# Fitting an antibody to a Methanococcoides DUF1801 protein

The surface this antibody Fv covers runs along a helix, across a strand and onto neighbouring loops, mixing greasy side chains with charged ones. It belongs to a DUF1801 domain-containing protein from Methanococcoides. Every structure and binding outcome here is a computer prediction, with nothing measured.

Target: MEDEKQNIFNGLRFILSSYVPPLSVKIDESRRYDIYGTKPVQIGRTKKKDMFFAFIIIQKYHVGFYFSPIYTHKDRFDDATEELLHLLKGKSCFHIKRFNAAVFEDIRQLMDKGIKIYEEEGWV

Starting binder: VH: QVQLVQSGAEVKKPGASVKVSCKASGYTFILYEDSWVRQAPGQGLEWMGVILPGFKARYAQKLQGRVTMTTDTSTSTAYMELRSLRSDDTAVYYCARLDPSGKVVWGQGTTVTVSS VL: DIQMTQSPSSLSASVGDRVTITCRASEDIYSVLSWYQQKPGKAPKLLIYAASKLQTGVPSRFSGSGSGTDFTLTISSLQPEDFATYYCQQLYSYRTFGQGTKLEIK

Backbone model:
Amino acid sequence: MEDEKQNIFNGLRFILSSYVPPLSVKIDESRRYDIYGTKPVQIGRTKKKDMFFAFIIIQKYHVGFYFSPIYTHKDRFDDATEELLHLLKGKSCFHIKRFNAAVFEDIRQLMDKGIKIYEEEGWV
Amino acid sequence: QVQLVQSGAEVKKPGASVKVSCKASGYTFILYEDSWVRQAPGQGLEWMGVILPGFKARYAQKLQGRVTMTTDTSTSTAYMELRSLRSDDTAVYYCARLDPSGKVVWGQGTTVTVSS
Amino acid sequence: DIQMTQSPSSLSASVGDRVTITCRASEDIYSVLSWYQQKPGKAPKLLIYAASKLQTGVPSRFSGSGSGTDFTLTISSLQPEDFATYYCQQLYSYRTFGQGTKLEIK
């Protein structure tokens, strides 16, 4: 269980790090990895230095993959499969319990679409 | 602690290829990233690429097309192959294992000399 | 690309001295910075990660501080085995090493 969660985390971190650049890393630790956009953002009256993109974290029963684009641009993900949506808990967190090549490929495709969305918005 | 043991020094001619191995001591169920870094004589460190077993390697743009990194999990060995060697590829080549805890273990280095 | 500039380029000190080496990033890298020690003919050795966290097995006389663009490696009481070249490395965007600081013992 702990070895498998560490391998899931290591695989996800390896995937996420392939998008740096254009994304940037704010936290890079054994059990947590956070990546962000690189350009200033204004949402309504709120100004932000950069926009959160994703993070991964080892939790008690799973590895969490928090993925901002599926929340900010929900309609862009209407083509998600039932299998992928089964992992999604709440608005933006996927719970990953098994080291699985198909899940990693699904995550890569989410990352590809997410990065394109952030480019269109000018957030990277 | 894990030790990384690299293959021995190589002398090559321009246009040849070199394949450096990096064997990790012990057995583990944890998959670790292995990076490759080189250092030309009297120069600083230059990152070459990174691989995680079961995933596609990533390479420095300067080396894209000339380098291949692979792993063999049954022998706990990572490999780096550099093709179409040039004299400016003369360097010490290191493997480094990136542990999720932030720990980095380095191999002892492999000297590759490229000369006519 | 993020440039990492170390200061000084070289430095001489006596055993027992407090030594400070600095590293400046060309843009905010938060705390995503490591410090390495490299002795002649040897592989680099990780000292500090995440700007301030001491790697297991590294003597407590080594410490790191800073965030944002300015970072410091401190050796509180220099020992004969500490003369080496020291490198910082940012991992915020790609992986860039500083040019190195050579520490010599008087």
């Amino acid at each position: 269980m702990e070895d498998e969660k560490q391998n899931i985390f290591n695989g996800l971190r390896f995937i996420l790090s392939s998008y740096v650049p254009p994304l940037s890393v704010k936290i890079d630790e054994s059990r947590r990895y956070d990546i962000y956009g690189t350009k200033p953002v204004q949402i309504g009256r709120t100004k932000k230095k950069d926009m959160f993109f994703a993070f991964i974290i080892i939790q008690k029963y799973h590895v969490g993959f928090y993925f901002s684009p599926i929340y900010t641009h929900k309609d862009r993900f209407d083509d998600a499969t039932e299998e992928l949506l089964h992992l999604l808990k709440g608005k933006s967190c996927f719970h990953i319990k098994r080291f699985n090549a198909a899940v990693f490929e699904d995550i890569r495709q989410l990352m590809d679409k997410g990065i394109k969305i952030y480019e269109e918005e000018g957030w990277v | 602690q894990v030790q990384l043991v690299q293959s021995g020094a190589e002398v090559k001619k321009p246009g040849a290829s070199v394949k450096v191995s990096c064997k990790a001591s012990g057995y583990t169920f944890i998959l670790y990233e292995d990076s490759w870094v080189r250092q030309a004589p009297g120069q600083g460190l230059e990152w070459m690429g990174v691989i995680l077993p079961g995933f596609k390697a990533r390479y420095a743009q300067k080396l894209q097309g000339r380098v291949t990194m692979t792993t063999d999990t049954s022998t706990s060995t990572a490999y780096m192959e550099l093709r179409s060697l040039r004299s400016d590829d003369t360097a010490v080549y290191y493997c480094a294992r990136l542990d999720p805890s932030g720990k980095v273990v380095w191999g002892q280095g492999t000297t590759v000399t490229v000369s006519s | 690309d993020i440039q990492m500039t170390q200061s000084p380029s070289s430095l001489s000190a006596s055993v027992g001295d407090r030594v400070t080496i600095t590293c400046r990033a060309s843009e905010d890298i938060y705390s995503v910075l490591s410090w390495y020690q490299q002795k002649p003919g040897k592989a680099p050795k990780l000292l500090i990660y995440a700007a301030s966290k001491l790697q297991t097995g590294v003597p407590s006389r080594f410490s790191g501080s800073g965030s944002g663009t300015d970072f410091t490696l401190t050796i509180s009481s220099l020992q004969p085995e500490d003369f080496a070249t020291y490198y910082c490395q940012q991992l915020y965007s790609y992986r860039t090493f500083g040019q190195g600081t050579k520490l010599e013992i008087k």

Numbering runs sequentially along each chain. Binder residues are marked VH or VL, and unmarked residues are the target's. Each mutant is compared with the parent sequence, the best design so far.

## 1. VH L31M and VL Y30W

In CDR-H1, VH Leu31 packs against Asn7 and Phe99, its backbone hydrogen-bonding to Asn7 and Asn10. In CDR-L1, VL Tyr30 hydrogen-bonds to Lys26 and Asp50. Could these swaps tighten the binder's hold?

Prediction: No, the hold stays similar, and the parent sequence stands. VH Met31 keeps the same contacts. VL Trp30 loses the hydrogen bonds but rests against Lys26 and Lys49, perhaps an even trade.

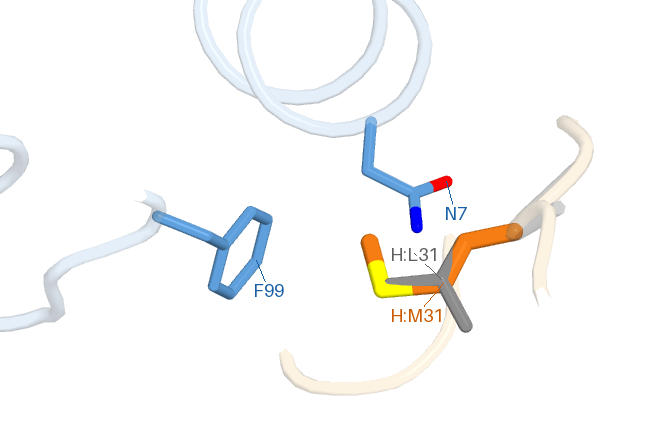
VH L31M beside Asn7 and Phe99, with the old side chain gray, the new one orange and target residues blue. Dashes in these pictures mark polar contacts in a single prediction; a bond that most other predictions lack is treated as absent in the text.

## 2. VH F55I and VL Y92D

VH Phe55, in CDR-H2, covers Gly11, Phe14, Ile15 and Phe104. VL Tyr92, in CDR-L3, hydrogen-bonds to Ser24 and pairs backbones with Val25. Is binding diminished in this mutant?

Prediction: Yes, greatly. No reliable pose emerges. Removing two aromatic rings probably costs too much packing, though either swap could be responsible.

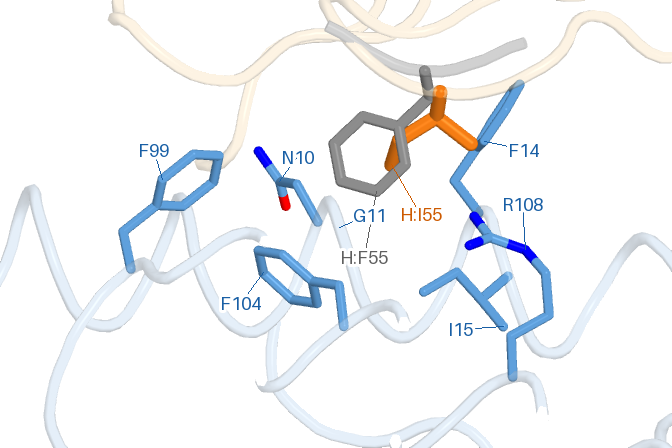
VH F55I overlaid on the earlier pose, near Gly11, Phe14, Ile15 and Phe104.

## 3. VH S101R and VL Y92F

VH Ser101, in CDR-H3, makes no lasting contact, while VL Tyr92 lies against Ser24 and Val25. Good idea or bad idea for binding?

Prediction: Bad idea; binding drops sharply. The model cannot place this mutant with confidence. Phenylalanine lacks tyrosine's hydroxyl, so losing the Ser24 hydrogen bond is one possible cause.

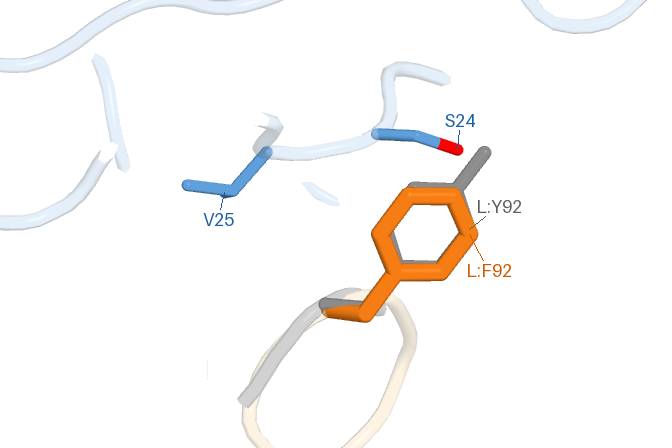
VL Y92F beside Ser24 and Val25.

## 4. VH R58Y and VH S101G

VH Arg58, in CDR-H2, hydrogen-bonds to Ser17 and the Phe14 backbone and packs against Ser18. VH Ser101 has no regular partner. How do these swaps alter recognition?

Prediction: Recognition worsens greatly. VH Tyr58 reaches Pro21 and Pro22 instead, and VH Gly101 grazes Asn10. The binder shifts, losing CDR-H1 contacts with Asp3, Gln6 and Asn7. Arginine's long, hydrogen-bonding side chain may help position it.

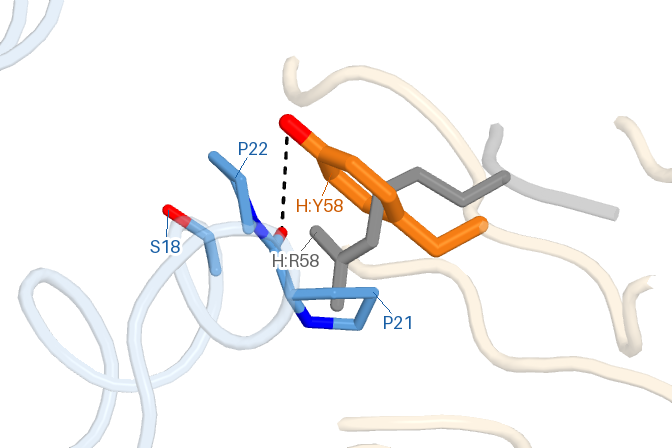
VH R58Y near Ser18, Pro21 and Pro22, with the old binder overlaid on the new pose.

## 5. VH P100D and VL Y30D

VH Pro100, in CDR-H3, only brushes Ser30. VL Tyr30 hydrogen-bonds to Lys26 and Asp50. Weaker or stronger with two aspartates?

Prediction: Stronger, and this becomes the parent sequence. VH Asp100 packs against Gln6 and makes a backbone hydrogen bond to Ser30. VL Asp30 forms salt bridges with Lys26 and Lys49. Together these gains seem to outweigh repulsion from nearby Asp50 and some lost packing elsewhere.

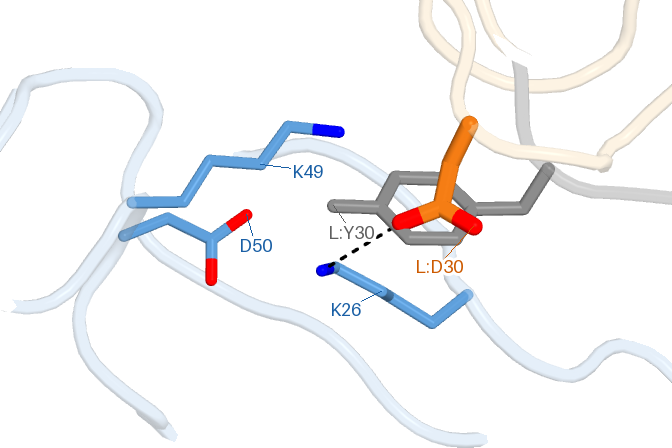
VL Y30D among Lys26, Lys49 and Asp50.

## 6. VH S101I and VL Y94F

VH Ser101 has no stable contact, and VL Tyr94, in CDR-L3, rests on Pro21. Could greasier side chains give a tighter hold?

Prediction: No, the hold is much the same, so neither swap is kept. VH Ile101 merely skims Ser30. VL Phe94 still meets Pro21, suggesting that the ring matters more than the hydroxyl.

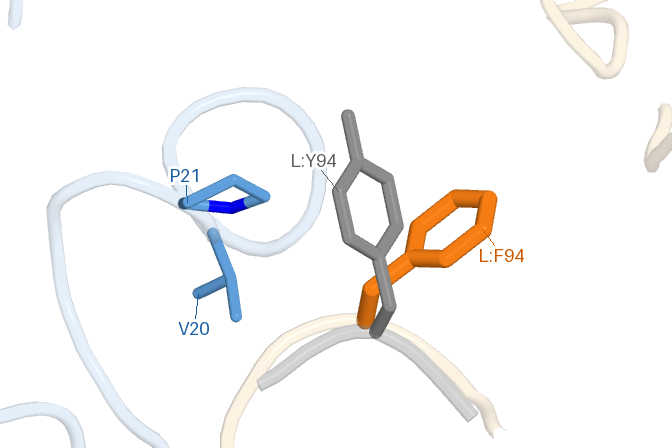
VL Y94F beside Val20 and Pro21.

## 7. VH V50Y and VH G102H

VH Val50, in CDR-H2, sits against Phe14, while VH Gly102, in CDR-H3, grazes Ser30. Do these swaps diminish binding?

Prediction: Yes, severely. No dependable pose is found. Both replacements are much larger, so crowding at either site is plausible.

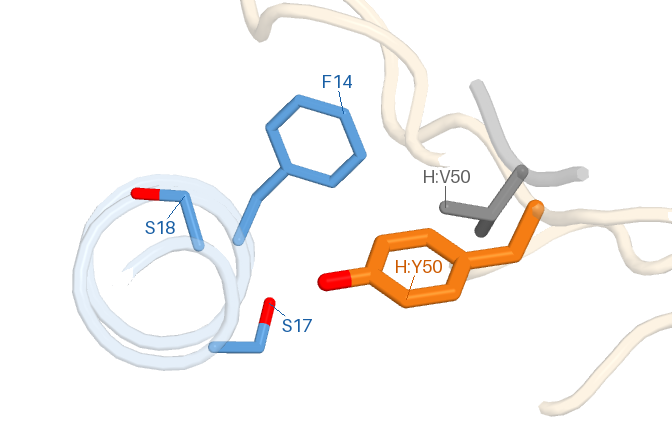
VH V50Y overlaid on the earlier pose, near Phe14, Ser17 and Ser18.

## 8. VH I30S and VH K56L

VH Ile30, in CDR-H1, leans on Asp3 and Gln6. VH Lys56, in CDR-H2, hardly reaches Phe14. Is this pair a good idea or a bad one?

Prediction: A bad one; binding drops. VH Ser30 only brushes Asn7, and VH Leu56 stays marginal. VH Tyr32 picks up Gln6 and Asn10, but VH Asp100 loses its contacts. Serine may be too small to support the helix's start.

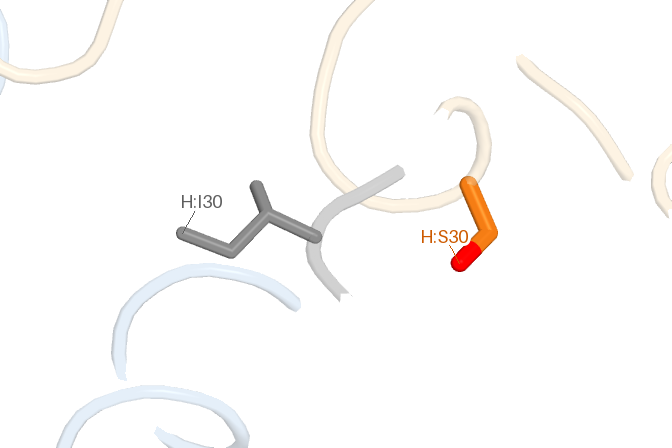
VH I30S with the old binder overlaid on the new pose and no target residue close enough to draw.

## 9. VL Y49F and VL S93G

Framework residue VL Tyr49 skims Glu29, and VL Ser93, in CDR-L3, skims Val20 and Pro21. What happens to recognition?

Prediction: Recognition is essentially unchanged, and the parent sequence stays. VL Phe49 still grazes Glu29 and VL Gly93 grazes Val20. Neither lost hydroxyl appears to contribute much.

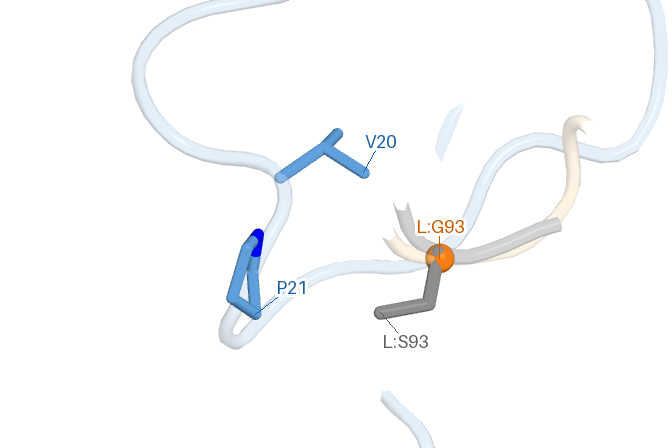
VL S93G near Val20 and Pro21.

## 10. VH S101L and VL Y94R

VH Ser101 lacks a steady partner, while the VL Tyr94 ring lies on Pro21. Is this mutant weaker or stronger?

Prediction: Much weaker. VH Leu101 finds no partner either. VL Arg94 still reaches Pro21, but the pose moves, separating VH Ile30 from Gln6 and VH Asp100 from Gln6 and Ser30. A flexible, charged side chain may be a poor substitute for a ring against proline.

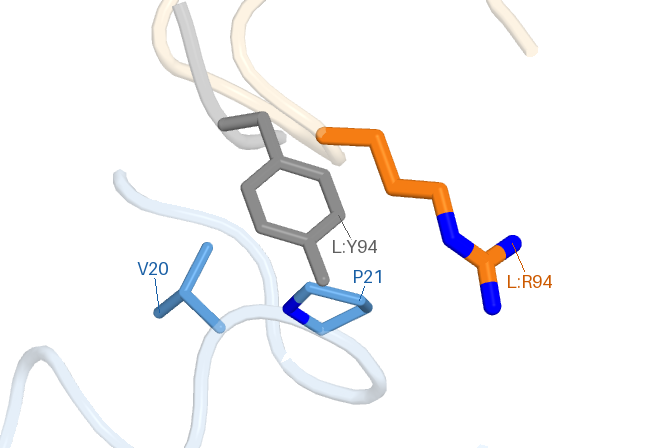
VL Y94R beside Val20 and Pro21.

## 11. VL Y94A and VL R95Y

VL Tyr94 covers Pro21. Its neighbour VL Arg95 sits near the like-charged Arg13 but forms a salt bridge with the target's Asp28. Could these swaps tighten the hold?

Prediction: No, the hold is far looser. VL Ala94 has no lasting contact, VL Tyr95 just brushes Arg13, and VL Asp30 stops packing against Lys26. Relieving the repulsion apparently cannot repay the lost ring and salt bridge.

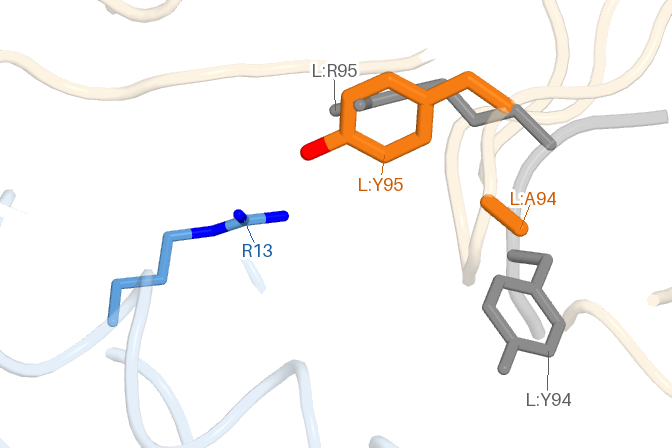
VL R95Y and Y94A near Arg13, with the old binder overlaid on the new pose.

## 12. VH V50T and VL L91I

VH Val50 contacts Phe14, while VL Leu91, in CDR-L3, only grazes Val25 and Asp28. Is binding diminished by these swaps?

Prediction: No; it is enhanced, and this mutant becomes the parent sequence. VH Thr50, similar in shape to valine, keeps Phe14. VL Ile91 now packs against the target's Asp28. A snugger fit may explain the gain, though neither swap is tested alone.

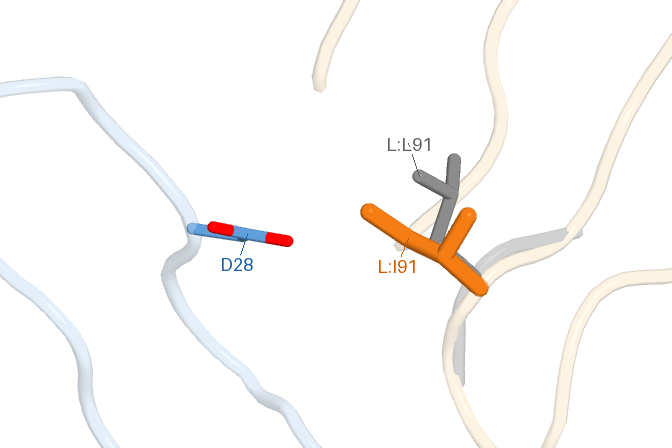
VL L91I beside the target's Asp28.

## 13. VH I30V and VH S101R

VH Ile30 rests against Asp3 and Gln6, and VH Ser101 now brushes Ser30. Good idea or bad idea?

Prediction: Neither, really. Binding holds steady, and the parent sequence remains. VH Val30 keeps both contacts, so a smaller branched side chain seems sufficient. VH Arg101 stays peripheral, which points toward VL Y92F as the trouble in mutant 3, although the parent differs.

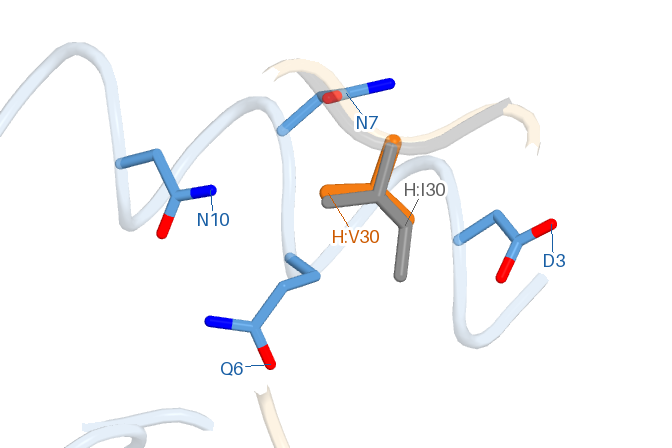
VH I30V near Asp3, Gln6, Asn7 and Asn10.

## 14. VL Y92L and VL Y94R

VL Tyr92 hydrogen-bonds to Ser24 and the Val25 backbone, and VL Tyr94 sits on Pro21. How does replacing both alter recognition?

Prediction: Recognition worsens sharply. VL Leu92 packs against Val20 and Val25 without those hydrogen bonds, VL Arg94 has no stable partner, and the salt bridge from VL Asp28 to Lys49 breaks. The two rings probably help seat the light chain.

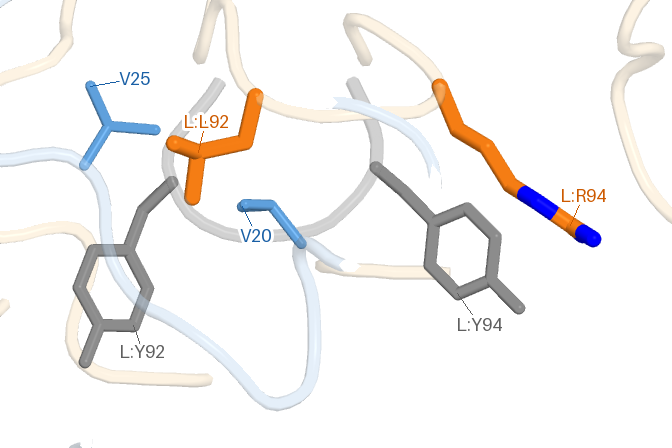
VL Y92L and Y94R near Val20 and Val25, with the old binder overlaid on the new pose.

## 15. VH L52Y and VL S93E

VH Leu52, in CDR-H2, packs against Asn10 and Phe14. VL Ser93 lightly touches Val20 and Pro21. Weaker or stronger?

Prediction: Far weaker. VH Tyr52 adds hydrogen bonds to the Asn7 and Gly11 backbones, but VH Thr50 loses Phe14 and VH Phe55 loses Gly11 and Phe104. VL Glu93 makes only glancing contacts. The bulkier tyrosine may displace its neighbours.

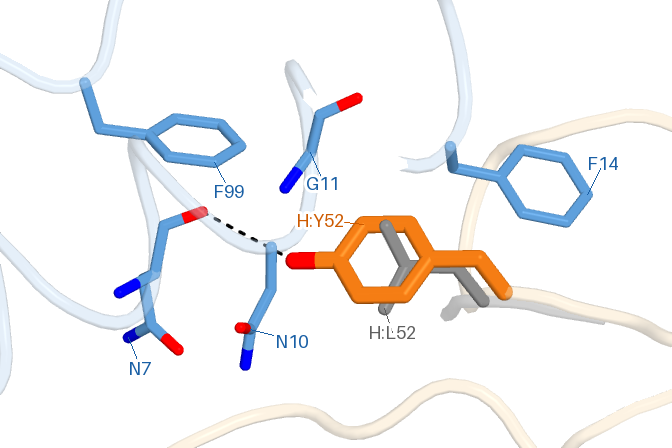
VH L52Y among Asn7, Asn10, Gly11, Phe14 and Phe99.

## 16. VH F29H and VH E33D

In CDR-H1, the VH Phe29 backbone hydrogen-bonds to Asn7, while VH Glu33 forms a salt bridge with Arg13 and touches Phe14. Could these swaps give a tighter hold?

Prediction: No, a much looser one. Both new residues keep those contacts, so the loss is hard to explain directly. Elsewhere, VH Leu52 leaves Asn10 and VH Arg58 rearranges its hydrogen bonds, hinting at a subtle change in fit.

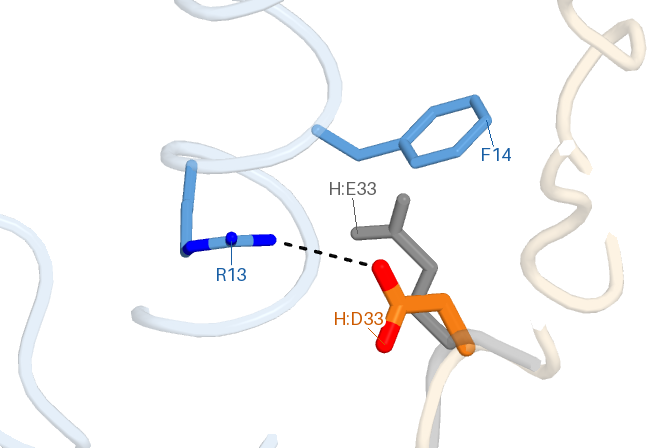
VH E33D beside Arg13 and Phe14.

## What this target wants

The best design is mutant 12, carrying VH V50T, VH P100D, VL Y30D and VL L91I. It has a confidently modelled interface and is predicted to bind far better than the starting design.

Final binder: VH: QVQLVQSGAEVKKPGASVKVSCKASGYTFILYEDSWVRQAPGQGLEWMGTILPGFKARYAQKLQGRVTMTTDTSTSTAYMELRSLRSDDTAVYYCARLDDSGKVVWGQGTTVTVSS VL: DIQMTQSPSSLSASVGDRVTITCRASEDIDSVLSWYQQKPGKAPKLLIYAASKLQTGVPSRFSGSGSGTDFTLTISSLQPEDFATYYCQQIYSYRTFGQGTKLEIK

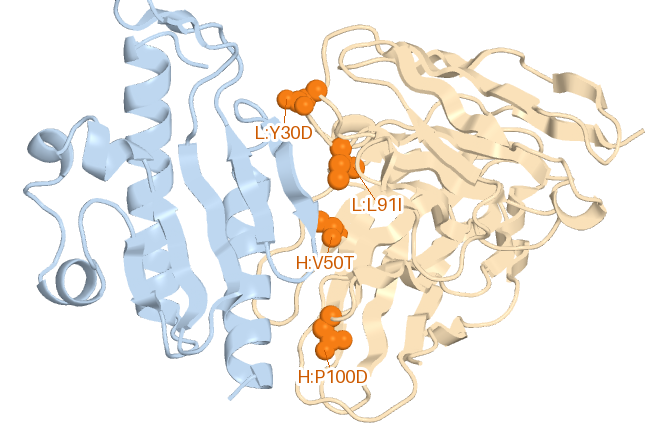
The final complex, with the target pale blue, the binder pale orange and side chains changed from the start as orange spheres.

Along the helix, the predictions favor a close fit around Phe14: compact VH Thr50, aliphatic VH Leu52, aromatic VH Phe55 and hydrogen-bonding VH Arg58. VH Glu33 pairs with Arg13, isoleucine or valine at VH 30 covers Asp3 and Gln6, and VH Asp100 links Gln6 with Ser30.

Along the strand and loops, they favor acidic residues at VL 28 and 30 facing the lysine patch, VL Lys53 opposite Glu29, and branched VL Ile91 against Asp28. Tyrosine suits VL 92, and either tyrosine or phenylalanine suits VL 94. VH 101 appears tolerant.

Because the swaps come in pairs, individual effects remain inferences. Still, the predictions argue against bulky rings at VH 50 and 52, serine at VH 30, replacing VH Arg58 or VL Arg95 with tyrosine, and giving up the aromatic side chains that meet Phe14, Ser24 and Pro21.